# A nanobody against a Bacillus PadR protein

The target was the transcription regulator PadR N-terminal domain-containing protein from the Bacillus cereus group.

Target sequence: MYSEMLKGILEGCILHILAKEETYGYELKSKLDSFGFLFVSKNSIYPVLLRLQKEGLIVGQMKKSLASGPDRKYYQLTQKGLERLKVFYNDWSLVSGAVNCLINDVRSVKVKQ

Starting nanobody, numbered sequentially rather than by an antibody scheme: QWQLVESGGGLVQAGGSLRLSCTASGFTFRDAHMGWYRQTAGNEREWVAFITSRGATNYADSVKGRFTISRDNAKNTVYLQMNSLKPEDTAVYYCAAHGFGEDDGGILKDYWGQGTPVTVSS

Co-folded model of the target and the binder:
């Protein structure tokens, strides 16, 4: 159940991280872990990256590591990805607010706009 | 506090070139993603070009190969070099900054310039 909820959220979280800085798959997992996404596996992240790239929301570029190591594919946000991220912020605000109101038995007050 | 000022617009004949500039203040420019957009009367604002804080670029199909976006972080300035201009490029061109405000808790925000008109005569 937690993994199914996360599938709908993970895309937006990855886009948010990439809006702040370019990074690669392993570093993405490390950043998500540090915010408390403790169950996110590598197998959850890479399919999302592939889909985001296929949809034109991110671009990948092979870059040589300054440390001795393999070249890595770094991802950056595109303009289309930035627009999708703004949709995610809005959708997350609506869903999380409604769920919290329901759990706390507090009826939401709709703000016209 | 974030301010964007476009310059370099004007009248040019088809096939000509213009270079637009946009100077930013009130935020950490090197951390912002920058874009150029354009708008004709009665139409929605259209995306033209985008450059990330790290320098990766992408372009709308209608301008690929003719327009080049670039940035100079030392001058807090983004540029749009427009070559092989067509009458269809006639619009008001807007600079945009997409970044995280220091006071806003970490969501991405958009900031807009007031625009610079470009007219391409046939």

All structures and effects described here came from computation, not from experiment.

## The CDR2 and CDR3 loops

For T52I+F100M, the predicted binding call was much weakened relative to the starting nanobody, which remained the running best. In CDR2, T52 had hydrogen-bonded to target Q76, while F100 in CDR3 had rested against H16, A19 and K20 on a target helix. A phenyl ring plausibly suited that patch, since it can cover an alanine methyl group and the hydrocarbon stem of a lysine. The variant could not be placed reliably on the target, and neither edit could be blamed alone.

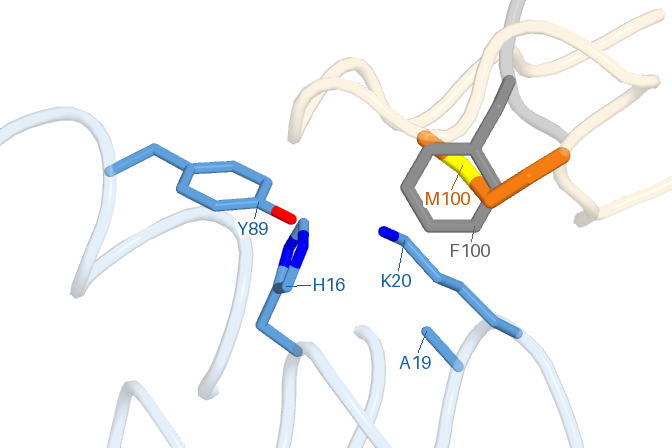
F100M beside target H16, A19, K20 and Y89, with the old side chain in gray, the new one in orange and target residues in blue. In every panel, a dashed line is a polar contact in that particular model; the text goes by what most predictions agree on, which may be fewer bonds.

The predicted affinity conferred by G99I exceeded that of the running best, and the edit was carried forward. Neither glycine nor isoleucine at this CDR3 position made a lasting contact with the target. Further along the loop, however, binder L108 gained packing against target K86 and lost the hydrogen bond from its backbone to target Y89. Isoleucine restricts a backbone far more than glycine does, so the benefit may have come from shaping the loop.

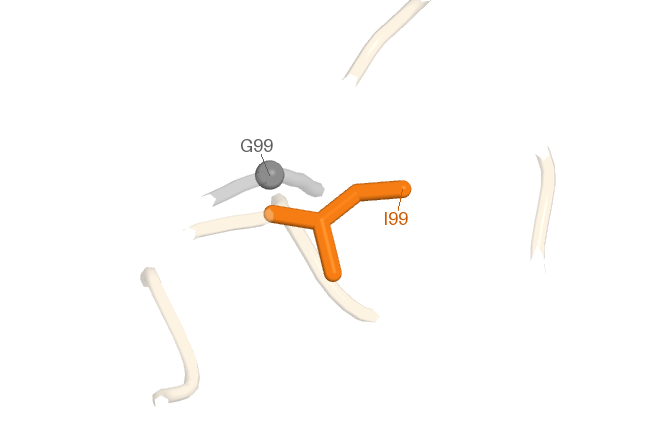
G99I, with no target residue near enough to be drawn.

Following R54G+G55H, the binder was expected to bind more tightly, and both edits were kept. In CDR2, R54 had only grazed target E21, E22 and Q76, forming no steady salt bridge, and G55 had made no lasting contact. Afterwards G54 and H55 each brushed Q76, and the backbone of binder A56 gained a hydrogen bond to it. Moving the glycine may have let the loop turn more favorably, although the two contributions were not separated.

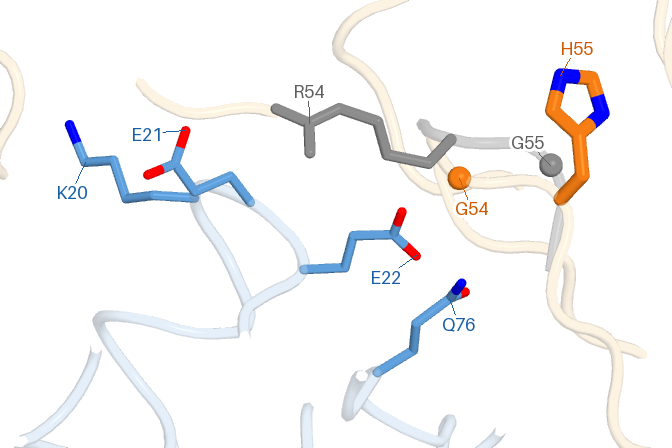
R54G+G55H near target K20, E21, E22 and Q76.

Applied to this binder, F100W+D110E was predicted to be highly detrimental to binding. F100 had covered target H16, A19 and K20, and D110, also in CDR3, had formed a salt bridge with target K86. No dependable model of the new complex emerged. Both edits preserved chemical character while adding size, so at least one of these sites may have had little room to spare.

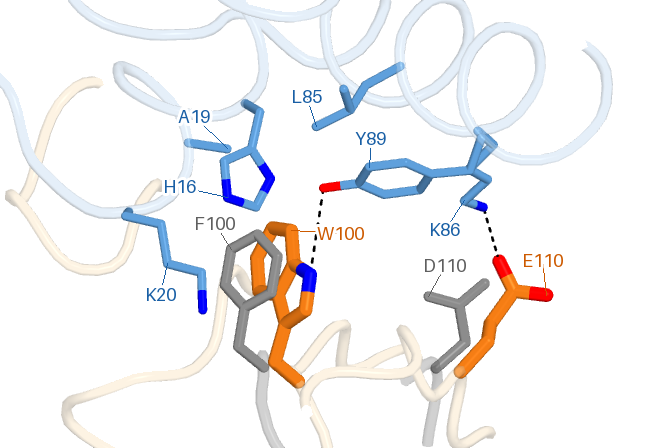
F100W+D110E among target H16, A19, K20, L85, K86 and Y89.

The F100K+G105R mutant looked like a long step backward in the predictions. It replaced the ring on the target's H16, A19 and K20 with a flexible cation, and added another cation at a CDR3 position that had no stable contact. Its binding geometry was unresolved. Repulsion from target K20 was one possible cause, but losing the loop glycine could also have mattered.

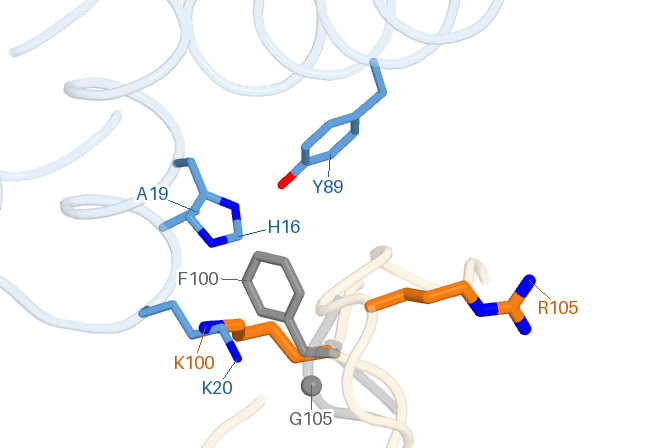
F100K+G105R laid onto the earlier design's pose, with target H16, A19, K20 and Y89.

Relative to the running best, F50W+F100Q made the nanobody a far poorer predicted binder. In CDR2, F50 had lain against target T78, Q79 and L82, so this design altered two separate aromatic contacts. It gave no trustworthy bound structure. A polar glutamine seemed an unlikely substitute for the ring over target A19, though this pair alone could not apportion the loss.

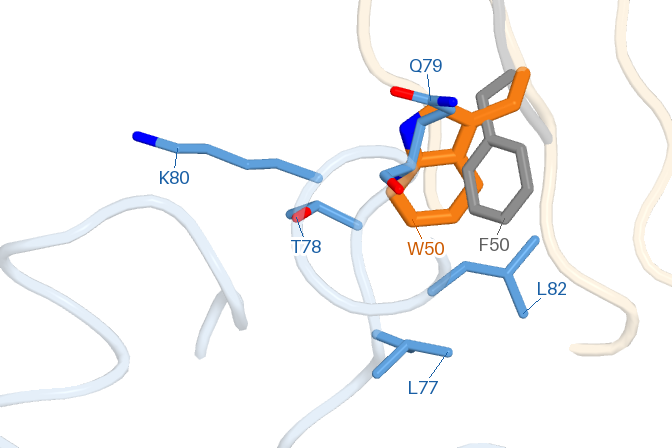
F50W laid onto the earlier design's pose, with target L77, T78, Q79, K80 and L82.

## Around the target's T78 and K86

For A56W, the computed binding call was essentially unchanged, and the running best kept its alanine. This CDR2 residue had packed against target Q76 and hydrogen-bonded to it through the backbone. Tryptophan lay against both Q76 and V59 on the target's strands, but the hydrogen bond was gone. The broader packing may have roughly paid for the lost bond.

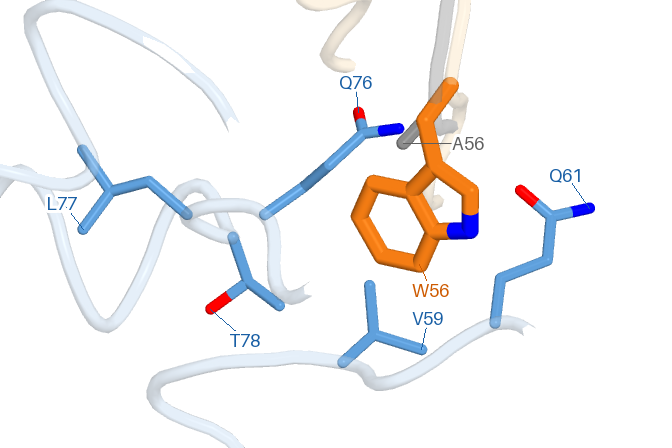
A56W beside target V59, Q61, Q76, L77 and T78.

The modelled affinity conferred by N58R trailed that of the running best by a wide margin. N58, in CDR2, had sat against T78, a target loop residue between a strand and a helix. With arginine, the nanobody found no convincing placement. The long, charged side chain may have fitted badly where a compact, neutral amide had been.

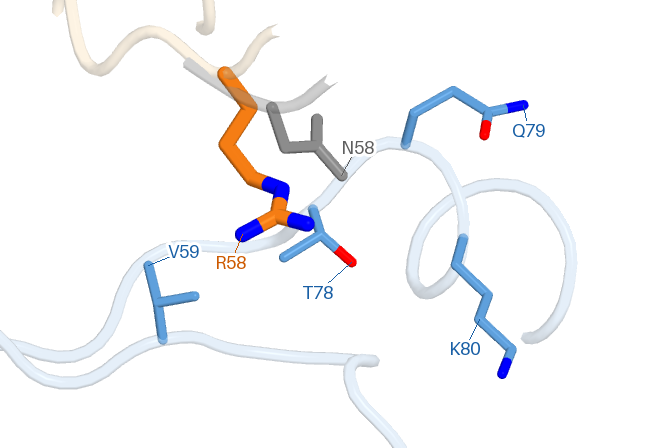
N58R beside target V59, T78, Q79 and K80.

Following F50R+L108Y, the binder was expected to hold the target far less tightly. F50 had contacted target T78, Q79 and L82, while L108 in CDR3 had leaned on the helical target residues L82, K86 and Y89. The new contacts could not be established. Putting a charge at one packing site or a larger, rigid ring at the other could each have been disruptive.

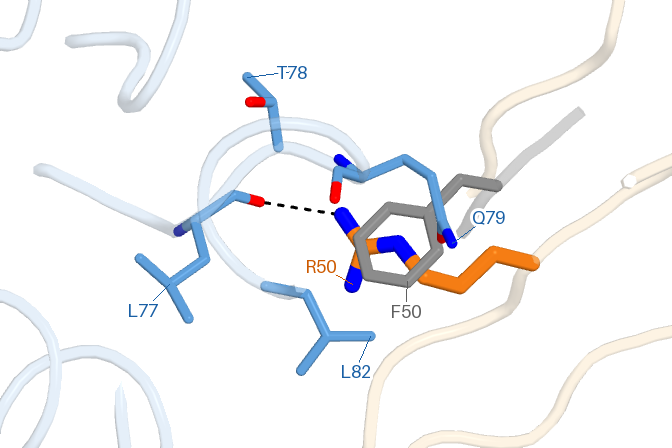
F50R beside target L77, T78, Q79 and L82.

Applied to the running best, N58L was predicted to be strongly detrimental. The contact with target T78 gave way to a complex too uncertain to interpret. Leucine is close to asparagine in shape but has no side-chain hydrogen-bonding groups. Together with the arginine result, this suggested that both the size and the polarity of the amide mattered.

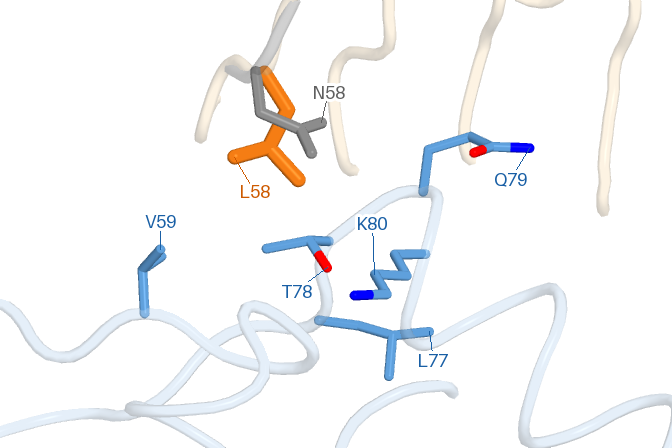
N58L laid onto the earlier design's pose, with target V59, L77, T78, Q79 and K80.

As modelled, the G54E+L108N mutant looked like a serious setback. G54 had only skimmed target Q76, whereas L108 had lain along target L82, K86 and Y89, and the variant had no well-defined binding mode. Asparagine would offer that helix less nonpolar surface, and glutamate might strain a CDR2 turn that relied on glycine. Either could have accounted for the loss.

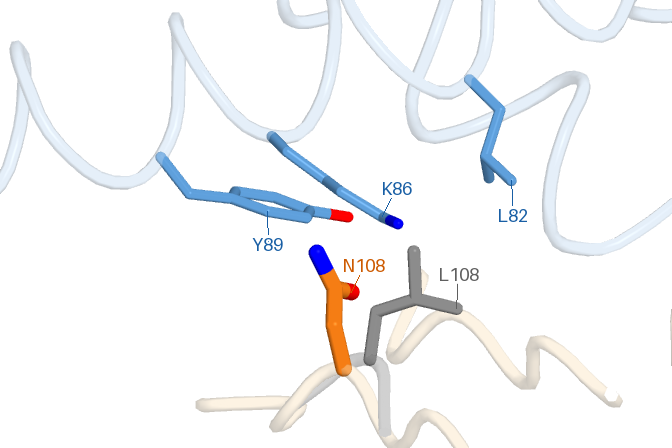
L108N laid onto the earlier design's pose, with target L82, K86 and Y89.

Relative to the running best, G105A gave a roughly equivalent predicted binder, and it was not adopted. This CDR3 position had no persistent contact with the target before or after the edit. The loop apparently accommodated an extra methyl group without gaining anything from it.

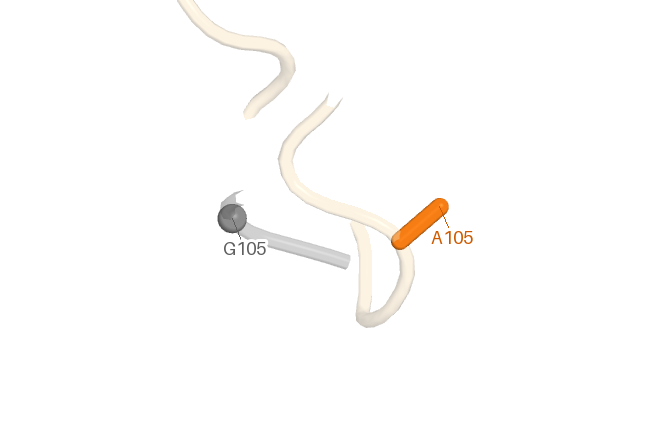
G105A, with the old binder laid onto the new pose and no target residue near enough to be drawn.

For F50Y+D110N, the predicted binding call was sharply weakened. Tyrosine added a hydroxyl to the ring that had met target T78, Q79 and L82, and asparagine removed the charge that had paired with target K86. No reliable complex was obtained. Burying the hydroxyl, losing the salt bridge or both may have made these small chemical changes costly.

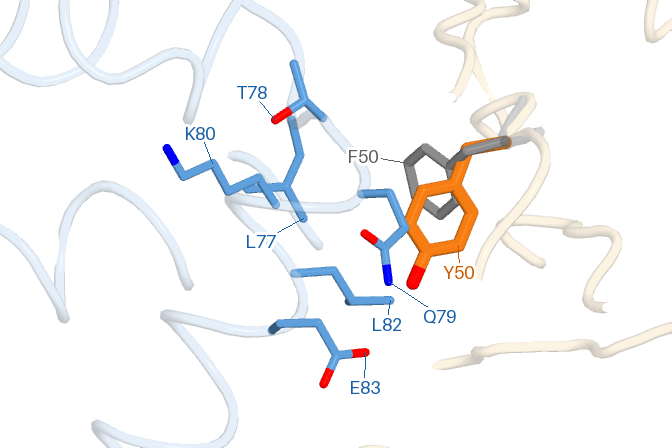
F50Y laid onto the earlier design's pose, with target residues including T78, Q79 and L82.

## The target's H16 to K20 patch and Q76 strand

The computed affinity conferred by F100R fell far below that of the running best. Here the loss could be assigned to position 100 alone, although the variant could not be positioned with any certainty. Arginine removed the nonpolar ring from target H16, A19 and K20 and would bring a positive charge near the lysine. Losing that ring may also have contributed to the earlier paired results.

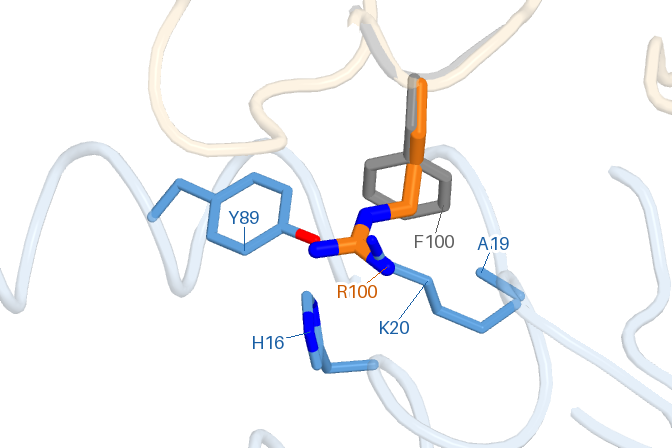
F100R laid onto the earlier design's pose, with target H16, A19, K20 and Y89.

Following F100Y, the binder was expected to bind much less tightly. Tyrosine still packed against target A19 and K20 and gained a hydrogen bond to target Y89, but it lost the contact with H16. Accommodating the hydroxyl may have shifted the ring. The site therefore seemed to favor the particular fit of phenylalanine, for which aromaticity and an extra hydrogen bond were no substitute.

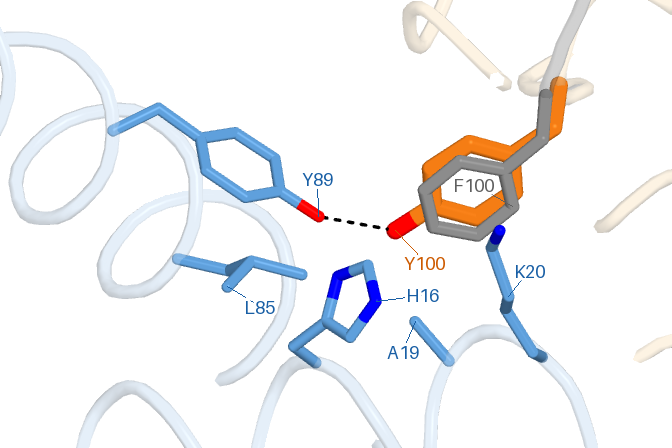
F100Y beside target H16, A19, K20, L85 and Y89.

Applied to the running best, N58H was predicted to be very harmful to binding. Histidine kept the contact with target T78 and reached target V59, but binder T52 and the backbone of binder A56 both lost their hydrogen bonds to target Q76. The bulkier ring may have displaced CDR2, so that a local gain came at the expense of neighboring contacts.

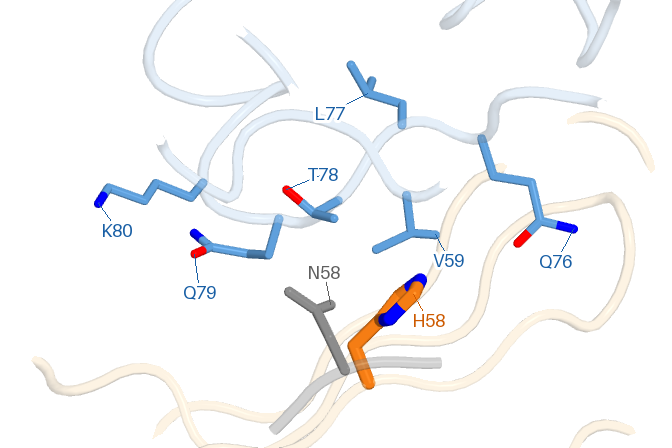
N58H beside target V59, Q76, L77, T78, Q79 and K80.

The H55R+F100V mutant looked like a large step backward in the predictions. Binder H55 had made only glancing contact with target Q76, while F100 had spanned target H16, A19 and K20. The variant's placement remained uncertain. Valine, though hydrophobic, was probably too short to cover that patch, but an effect of the arginine could not be excluded.

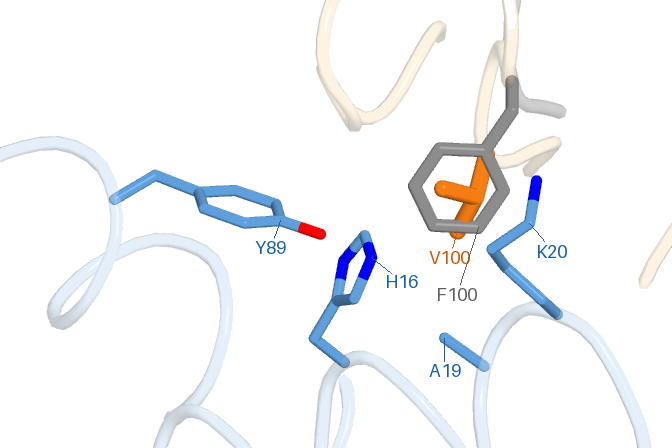
F100V beside target H16, A19, K20 and Y89.

Relative to the running best, T52A made the nanobody a better predicted binder, and the edit was carried forward. Threonine's hydrogen bond to target Q76 was lost, leaving alanine in light contact with target Q76 and L77. Meanwhile, binder H33 in CDR1 gained packing against target A19. The smaller side chain may have let the surfaces settle together, outweighing a hydrogen bond that had to compete with water.

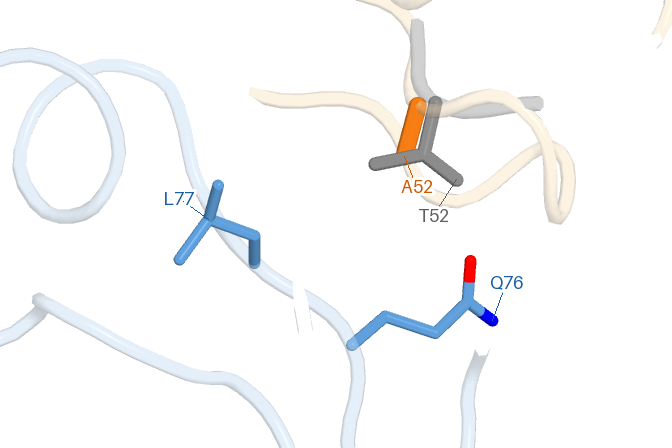
T52A beside target Q76 and L77.

For F50W alone, the computed binding call was about unchanged relative to the new running best, so phenylalanine stayed. F50 had by then been resting on target T78 and Q79. Tryptophan extended that packing to target L77 and L82 and hydrogen-bonded to the L77 backbone. However, binder H33 lost its packing against target A19, and binder N58 lost a hydrogen bond to the target Q79 backbone, which may have cancelled the gains. This tolerance pointed to F100Q as the likelier problem in F50W+F100Q, although that design had lacked T52A.

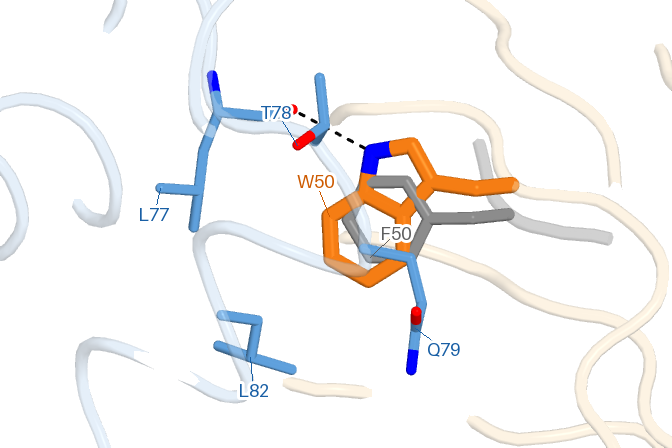
F50W beside target L77, T78, Q79 and L82.

## The whole interface

The best design overall carried T52A+R54G+G55H+G99I. It was predicted to bind far better than the starting nanobody, and its interface was modelled with moderate confidence.

Final sequence: QWQLVESGGGLVQAGGSLRLSCTASGFTFRDAHMGWYRQTAGNEREWVAFIASGHATNYADSVKGRFTISRDNAKNTVYLQMNSLKPEDTAVYYCAAHIFGEDDGGILKDYWGQGTPVTVSS

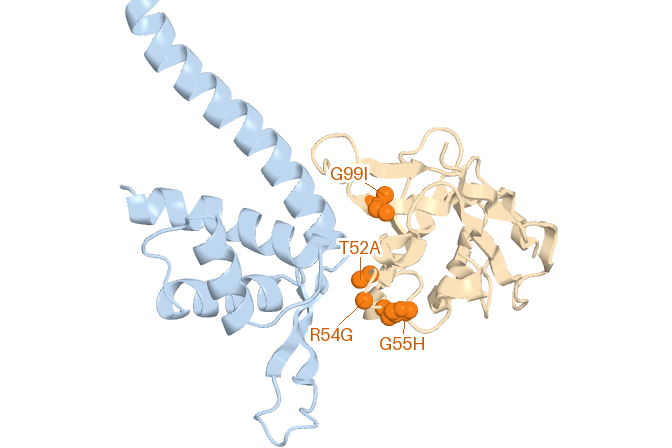
The whole final complex, with the target in pale blue, the binder in pale orange and side chains that differ from the start as orange spheres.

The predictions favored a binder with phenylalanine at position 100, covering target H16, A19 and K20, supported by H33 packing against A19 and hydrogen-bonding to its backbone. They also favored the compact amide of binder N58 against target T78 and the Q79 backbone. Position 50 accepted either phenylalanine or tryptophan against target T78 and Q79. In the nanobody framework, Y37 hydrogen-bonded to Q79 and W47 packed against it, while binder H98 met target L82. Those three positions, like H33, were never varied.

Along the target helix bearing K86 and Y89, the favored design kept nonpolar L108 for packing and acidic D110 for the salt bridge, though both were only ever changed alongside other edits. Near target Q76, it had small residues at binder positions 52 and 54, with the backbones of G54 and A56 supplying the hydrogen bonds. Isoleucine was preferred to glycine at position 99, probably for its effect on loop shape.

The predictions argued most clearly against replacing F100, even with tyrosine, and against arginine, leucine or histidine at position 58. They favored preserving the main side-chain contacts while adjusting the loop residues around them.